# Nanobody substitutions at the FliS interface

The target is the flagellar protein FliS from *Uliginosibacterium*.

Target sequence: MSELENQQADALQISSELARCLIALNVDWSNHTELRKLAREALSYKSEQIGQHLQATDFEAHARLKFYGLVALMFQTMEEGAQEGEHIHGTELWKAVARALWAEKEAAAK

Starting nanobody: EVQLVESGGGVVQPGGSLRLSCAASGFSLDKSFLYWYRQAAGIERELIASIDMLGNTNYVDSVKGRFTISRDNSENTMYLQMNSLRAEDTGLYYCTAVYFPLSPTFGLTPSDYWGQGTLVTVSS

Predicted starting complex, target first:
Amino acid sequence: MSELENQQADALQISSELARCLIALNVDWSNHTELRKLAREALSYKSEQIGQHLQATDFEAHARLKFYGLVALMFQTMEEGAQEGEHIHGTELWKAVARALWAEKEAAAK
Amino acid sequence: EVQLVESGGGVVQPGGSLRLSCAASGFSLDKSFLYWYRQAAGIERELIASIDMLGNTNYVDSVKGRFTISRDNSENTMYLQMNSLRAEDTGLYYCTAVYFPLSPTFGLTPSDYWGQGTLVTVSS
């Protein structure tokens, strides 16, 4: 597959995994306020929080950790696409999460 | 088979340096959050350094400016460069990885892999 085709396939898979995480976290992705809270966590997590979530035995802690990793993969995928002059996107859920992330990044920059 | 194997530990004088390596097999470090922990005798295991998939690093205050975490994705290996070593740095050092595959066959829980540890002793 071309690099663009691989990046697009990754974006769709990430979107599917995000959906599963949000269900496990009981987060309504149509609720921008809820998404922004989770997005803020993903942009500002600390090493101690990661360790705590790894030591926990409940699915919510693990789903939260997975969400942080998926956000990192979203940025990686979008950055790789941008280097090739393309705007990579996933599903509507991906776009909602991306909007929440950018809103939080803008808020932190001010 | 998934493995993390640490190496590079040993005995060193205060003020000395060591470079720890953590070689991964069976999974990709480029899709992982990577960590170093240490455990001194009688103390709980302590997270000391981390590096995420975007290259952002974090350190506990006691090692900032002395230790550097890094990764070489082409060799599937992570490193911890330890400079200006002190007696309190003595302990068993573990590398860990939290792996985030994009395959639907993996569950929702991220994979948590640990090495066996490598011993660092700082003594005069």

All structures here are predicted, and every binding outcome is computed from them rather than measured.

## CDR3 and CDR2 along the target helices

What does L108W do to the starting design? In the binder's CDR3, L108 rests against target R20 and A63. Predicted affinity is lower. The model cannot place this candidate reliably, so it is only an inference that tryptophan is too bulky here.

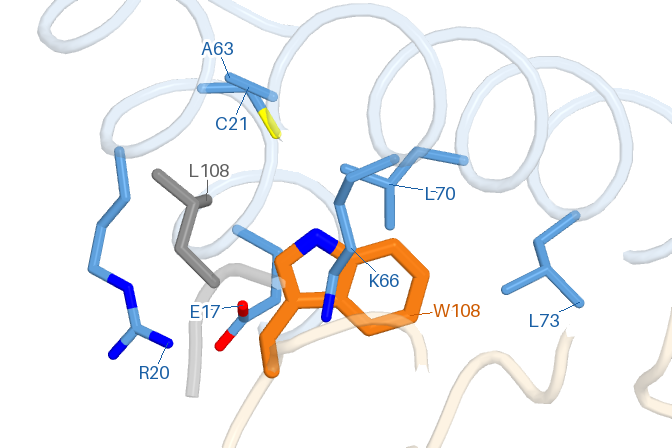
L108W, overlaid on the earlier pose near target R20, A63 and K66, with the old side chain gray, the new one orange and target residues blue. The close-ups each come from a single predicted structure, whose polar contacts are dashed; the discussion ignores those that don't recur across predictions.

How does M53W/P110L fare? M53 in CDR2 touches target G69, A72 and L73, while P110 in CDR3 meets target H62, L65 and K66. The pair is far less likely to bind, by the model. No dependable pose emerges. Tryptophan may crowd the helix, but neither substitution is tested alone.

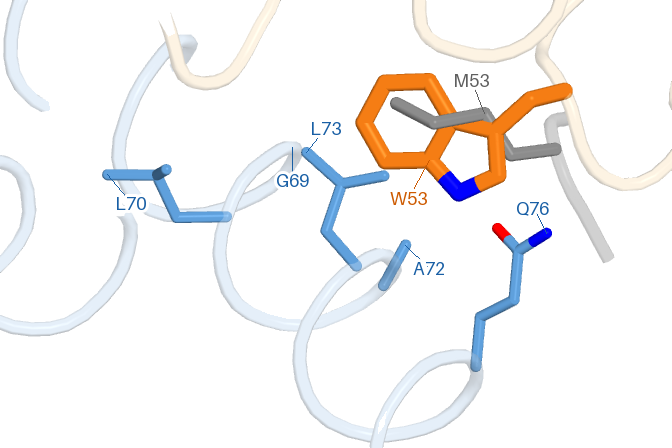
M53W beside target G69, A72 and L73.

What follows from F100H/F106E in CDR3? F100 lies against target L65, K66 and G69, and the backbone of F106 hydrogen-bonds to target R20. Predicted affinity is much lower. The new contacts are uncertain, though replacing two phenylalanines with polar residues plausibly costs hydrophobic packing.

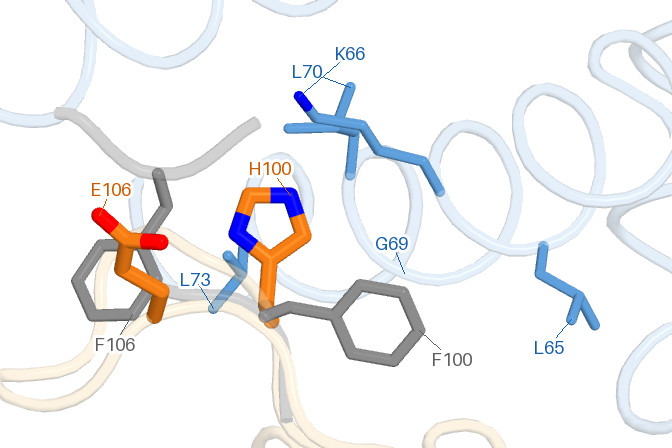
F100H/F106E with target L65, K66 and G69.

How does CDR3 respond to P104Y/F106W? P104 only grazes target Q13, E17 and R20, near the backbone bond made by binder F106. By the model, this candidate is less likely to bind. Its placement is unresolved; the larger rings or the loss of proline's rigidity might alter the loop.

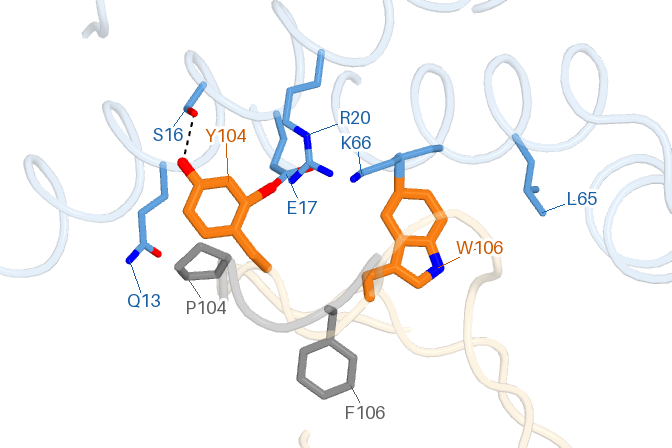
P104Y/F106W near target Q13, E17 and R20.

What about L102Y/F106D, in the same loop? L102 sits among target D10, Q13, I14 and L73, while F106 bonds to target R20. Predicted affinity falls sharply. With no trustworthy structure, crowding by tyrosine and a cost from the added charge both remain possible.

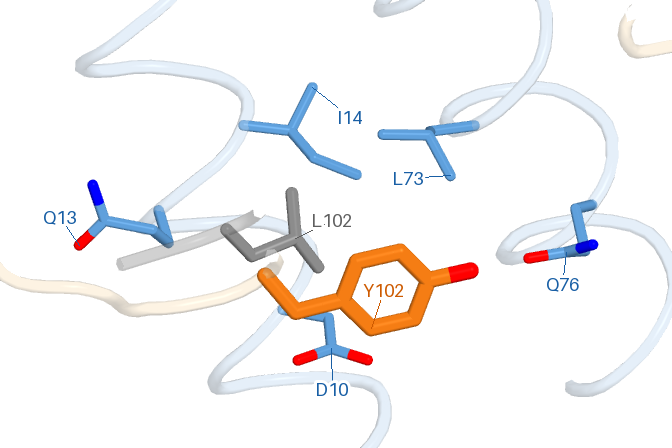
L102Y, overlaid on the earlier pose, among target D10, Q13, I14 and L73.

What happens with F100W alone? The original ring covers target L65, K66 and G69. The model rates binding as less likely. It finds no convincing pose, but the shallow surface left by the target's glycine may fit phenylalanine better than the wider indole.

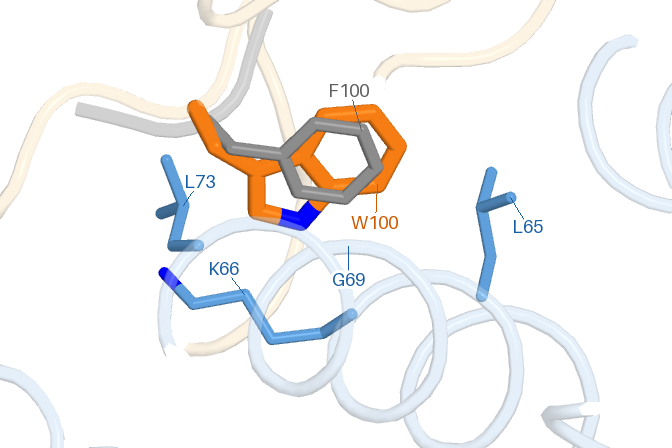
F100W facing target L65, K66 and G69.

## The patches around target L54 and L73

What is the effect of V98L? In CDR3, V98 touches target L54. Predicted affinity is about the same, so the starting design remains the current lead. Leucine keeps that contact and also reaches target L65, while binder M53 loses target G69. The gain and loss may offset each other.

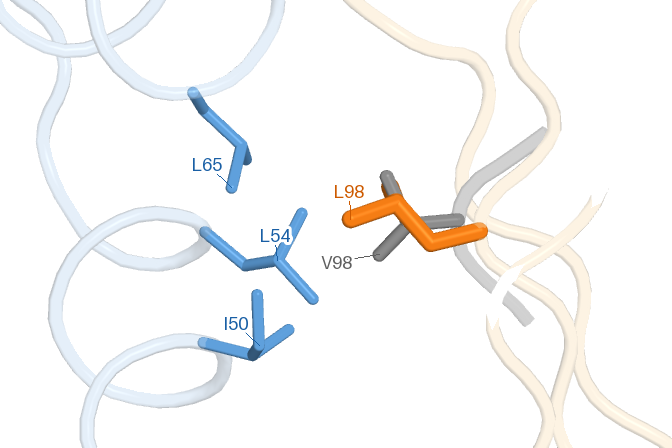
V98L near target I50, L54 and L65.

How does K31I/L108Q compare? K31 in CDR1 leans on target L73, and L108 on target R20 and A63. Binding becomes far less likely, by the model. No reliable contacts explain this, and removing lysine's charge cannot be separated from making position 108 polar.

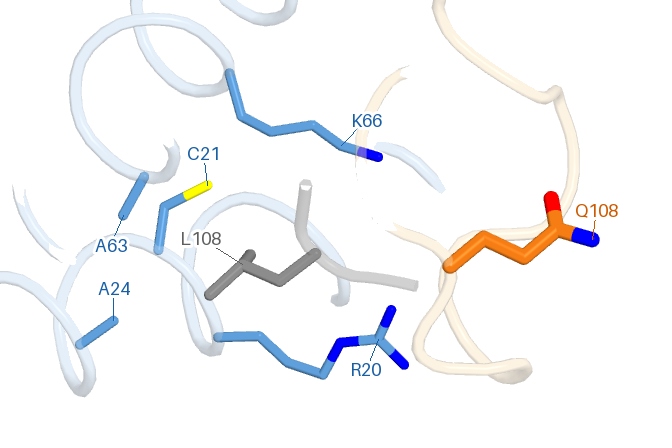
L108Q, overlaid on the earlier pose, beside target R20, A63 and K66.

What does K31L do by itself? It replaces the lysine lying against target L73. Predicted affinity is far lower. The complex is too uncertain to inspect, but lysine's reach or charged tip may matter even beside a hydrophobic neighbour.

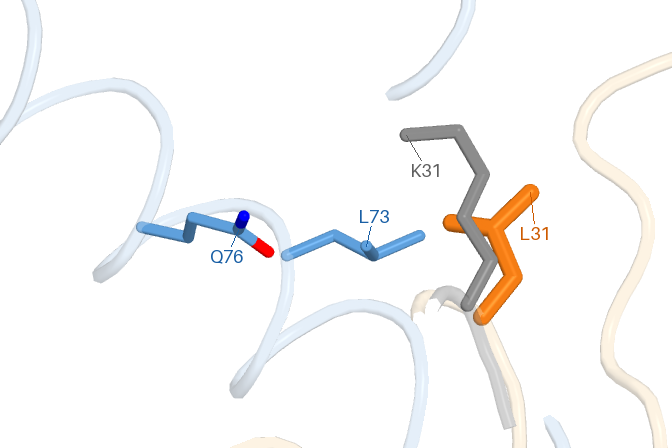
K31L next to target L73 and Q76.

Where does P110I leave the design? This CDR3 proline contacts target H62, L65 and K66. The candidate is more likely to bind, by the model, and becomes the current lead. Isoleucine trades target H62 for L54 and keeps the other two. New hydrogen bonds join binder K31 to target Q76, and the backbones of binder S103 and L108 to target Q13 and E17, respectively. Binder M53, F100 and L102 each shed some packing. The branched side chain probably bridges the two target leucines and lets the loop resettle.

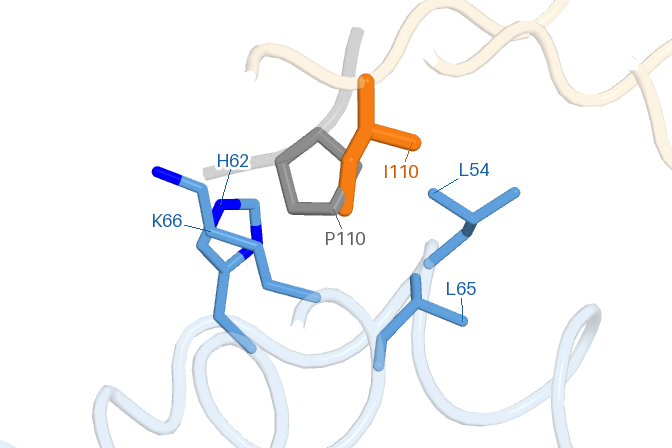
P110I among target L54, H62, L65 and K66.

What comes of D112L on this background? D112, late in CDR3, touches target L54. Predicted affinity is essentially unchanged, and the substitution is not kept. Leucine meets the same residue, and binder F100 picks up packing against target L65. Making this contact hydrophobic is apparently not enough by itself.

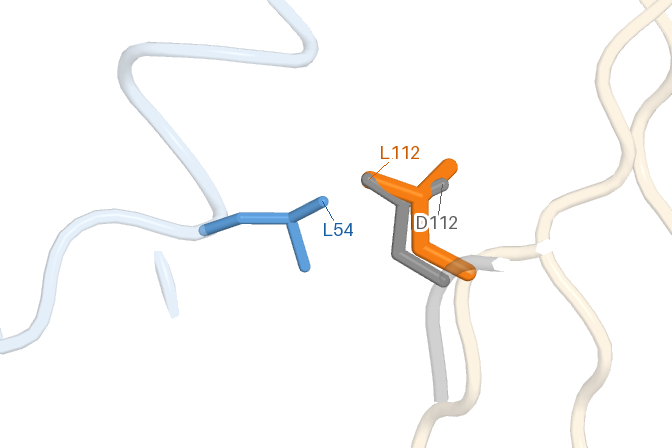
D112L beside target L54.

## The surface around target Y45, Y68 and G69

How does F33I/P101D play out? In the current lead, F33 of CDR1 touches target I50 and A72, while P101 of CDR3 has no consistent partner. Predicted affinity is higher, and both substitutions are carried forward. I33 contacts target I50 and Y68, whereas D101 still has no steady contact. Target Y68 also gains packing from binder D52 and a hydrogen bond from the binder's M53 backbone, and binder L54 reaches target L43. The smaller residue at 33 may make room for Y68, though D101 could contribute through loop shape.

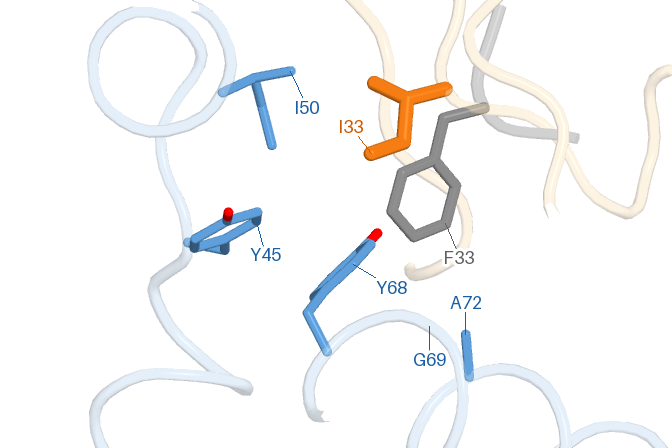
F33I near target I50, Y68 and A72.

What results from F100R/D112G? F100 now lies on target L65, Y68 and G69, and D112 on target L54. The model finds this candidate much less likely to bind than the current lead. It offers no credible pose. Burying arginine's charge could be costly, and glycine could loosen CDR3.

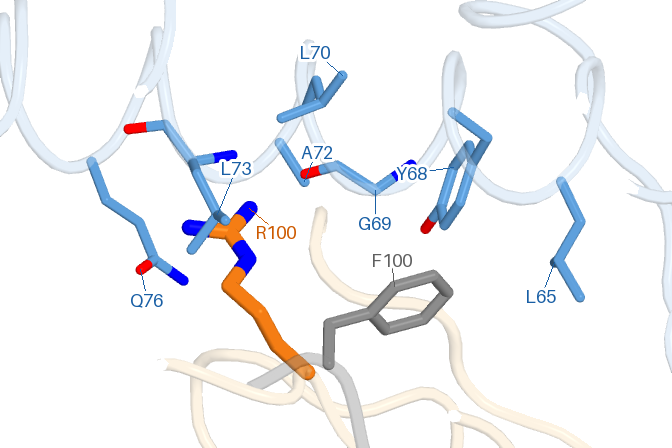
F100R, overlaid on the earlier pose, facing target L65, Y68 and G69.

And K31W/F100L? K31 touches target L73 and hydrogen-bonds to target Q76, while F100 covers the patch around target G69. A large drop in predicted affinity follows. The geometry is unresolved, so losing lysine's polar tip, phenylalanine's flat ring or both might be responsible.

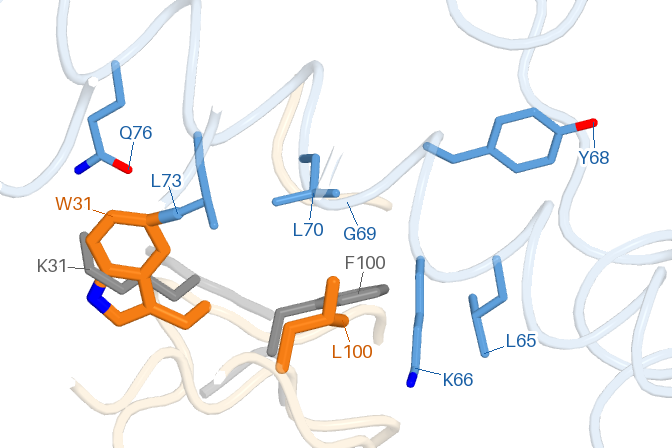
K31W/F100L with target L65, G69, L73 and Q76.

What changes with F100Y/D112S? The original CDR3 residues meet target L65, Y68 and G69, and target L54, respectively. This pair is less likely to bind, by the model. Y100 stays on target G69 and hydrogen-bonds to the backbone of target L65, but S112 only brushes target L54. Binder I33, D52 and M53 all lose target Y68, and binder D30 approaches the like-charged target E80. These costs seem to outweigh the new bond.

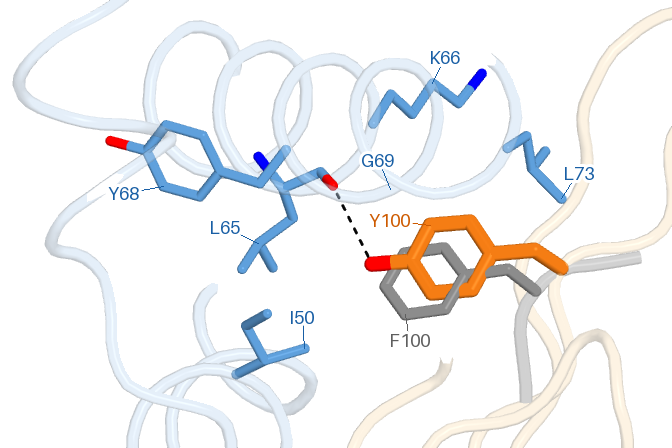
F100Y beside target L65, Y68 and G69.

What does D52T/D112L bring? D52 in CDR2 rests on target Y68, and D112 on target L54. Predicted affinity is higher, making this the current lead. T52 contacts target Y45, and L112 spans target I50 and L54. Binder Y35 gains a hydrogen bond to target S47, while binder S50 and N56 bond to the backbones of target S47 and Y45. Binder I33 loses target I50 and Y68, and binder M53 loses its bond to Y68. Removing the acids may let the binder settle against the target's loop. D112L alone made little difference earlier, which hints at a role for T52, but the background has since changed.

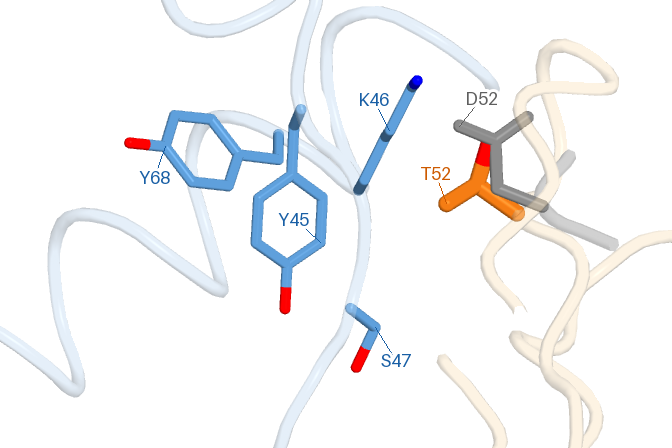
D52T near target Y45, S47 and Y68.

## The whole interface

The best design carries F33I/D52T/P101D/P110I/D112L. Its modelled interface is confident, and its predicted affinity is far higher than that of the starting nanobody.

Final sequence: EVQLVESGGGVVQPGGSLRLSCAASGFSLDKSILYWYRQAAGIERELIASITMLGNTNYVDSVKGRFTISRDNSENTMYLQMNSLRAEDTGLYYCTAVYFDLSPTFGLTISLYWGQGTLVTVSS

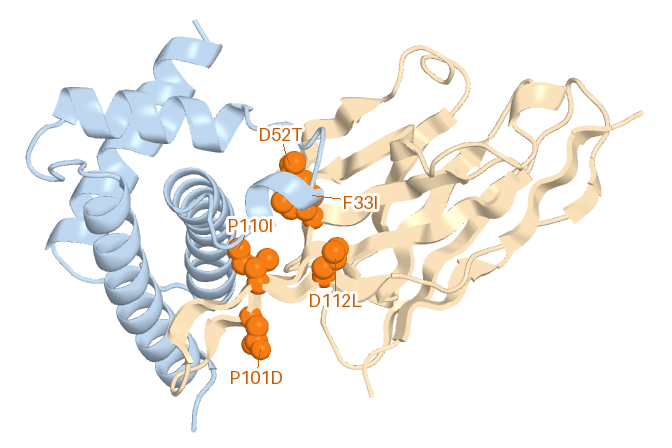
The final complex, with the target pale blue, the binder pale orange and the side chains that differ from the start as orange spheres.

The predictions favor a CDR3 that lays hydrophobic side chains along the FliS helices. Binder V98, I110 and L112 cover target I50, L54 and L65, with isoleucine at 110 the only gain isolated in a single substitution. Phenylalanine suits position 100, over target L65 and G69, and every candidate replacing it fares worse. Leucines remain at 102, against target Q13 and I14, and at 108, against target E17, K66 and L70.

Around that core, the model favors lysine at binder position 31, reaching target L73 and Q76, and retains nonpolar M53 and L54 in CDR2 near target A72. Uncharged polar binder residues Y35, S50, T52 and N56 engage the target loop around Y45 and S47. Binder I33 and D101 are supported only as a pair.

The predictions argue against tryptophan at 100 or 108 and leucine at 31. Polar replacements at 100, 106 or 108 and larger rings at 53, 102, 104 or 106 also warrant caution, though that evidence comes only from combined substitutions.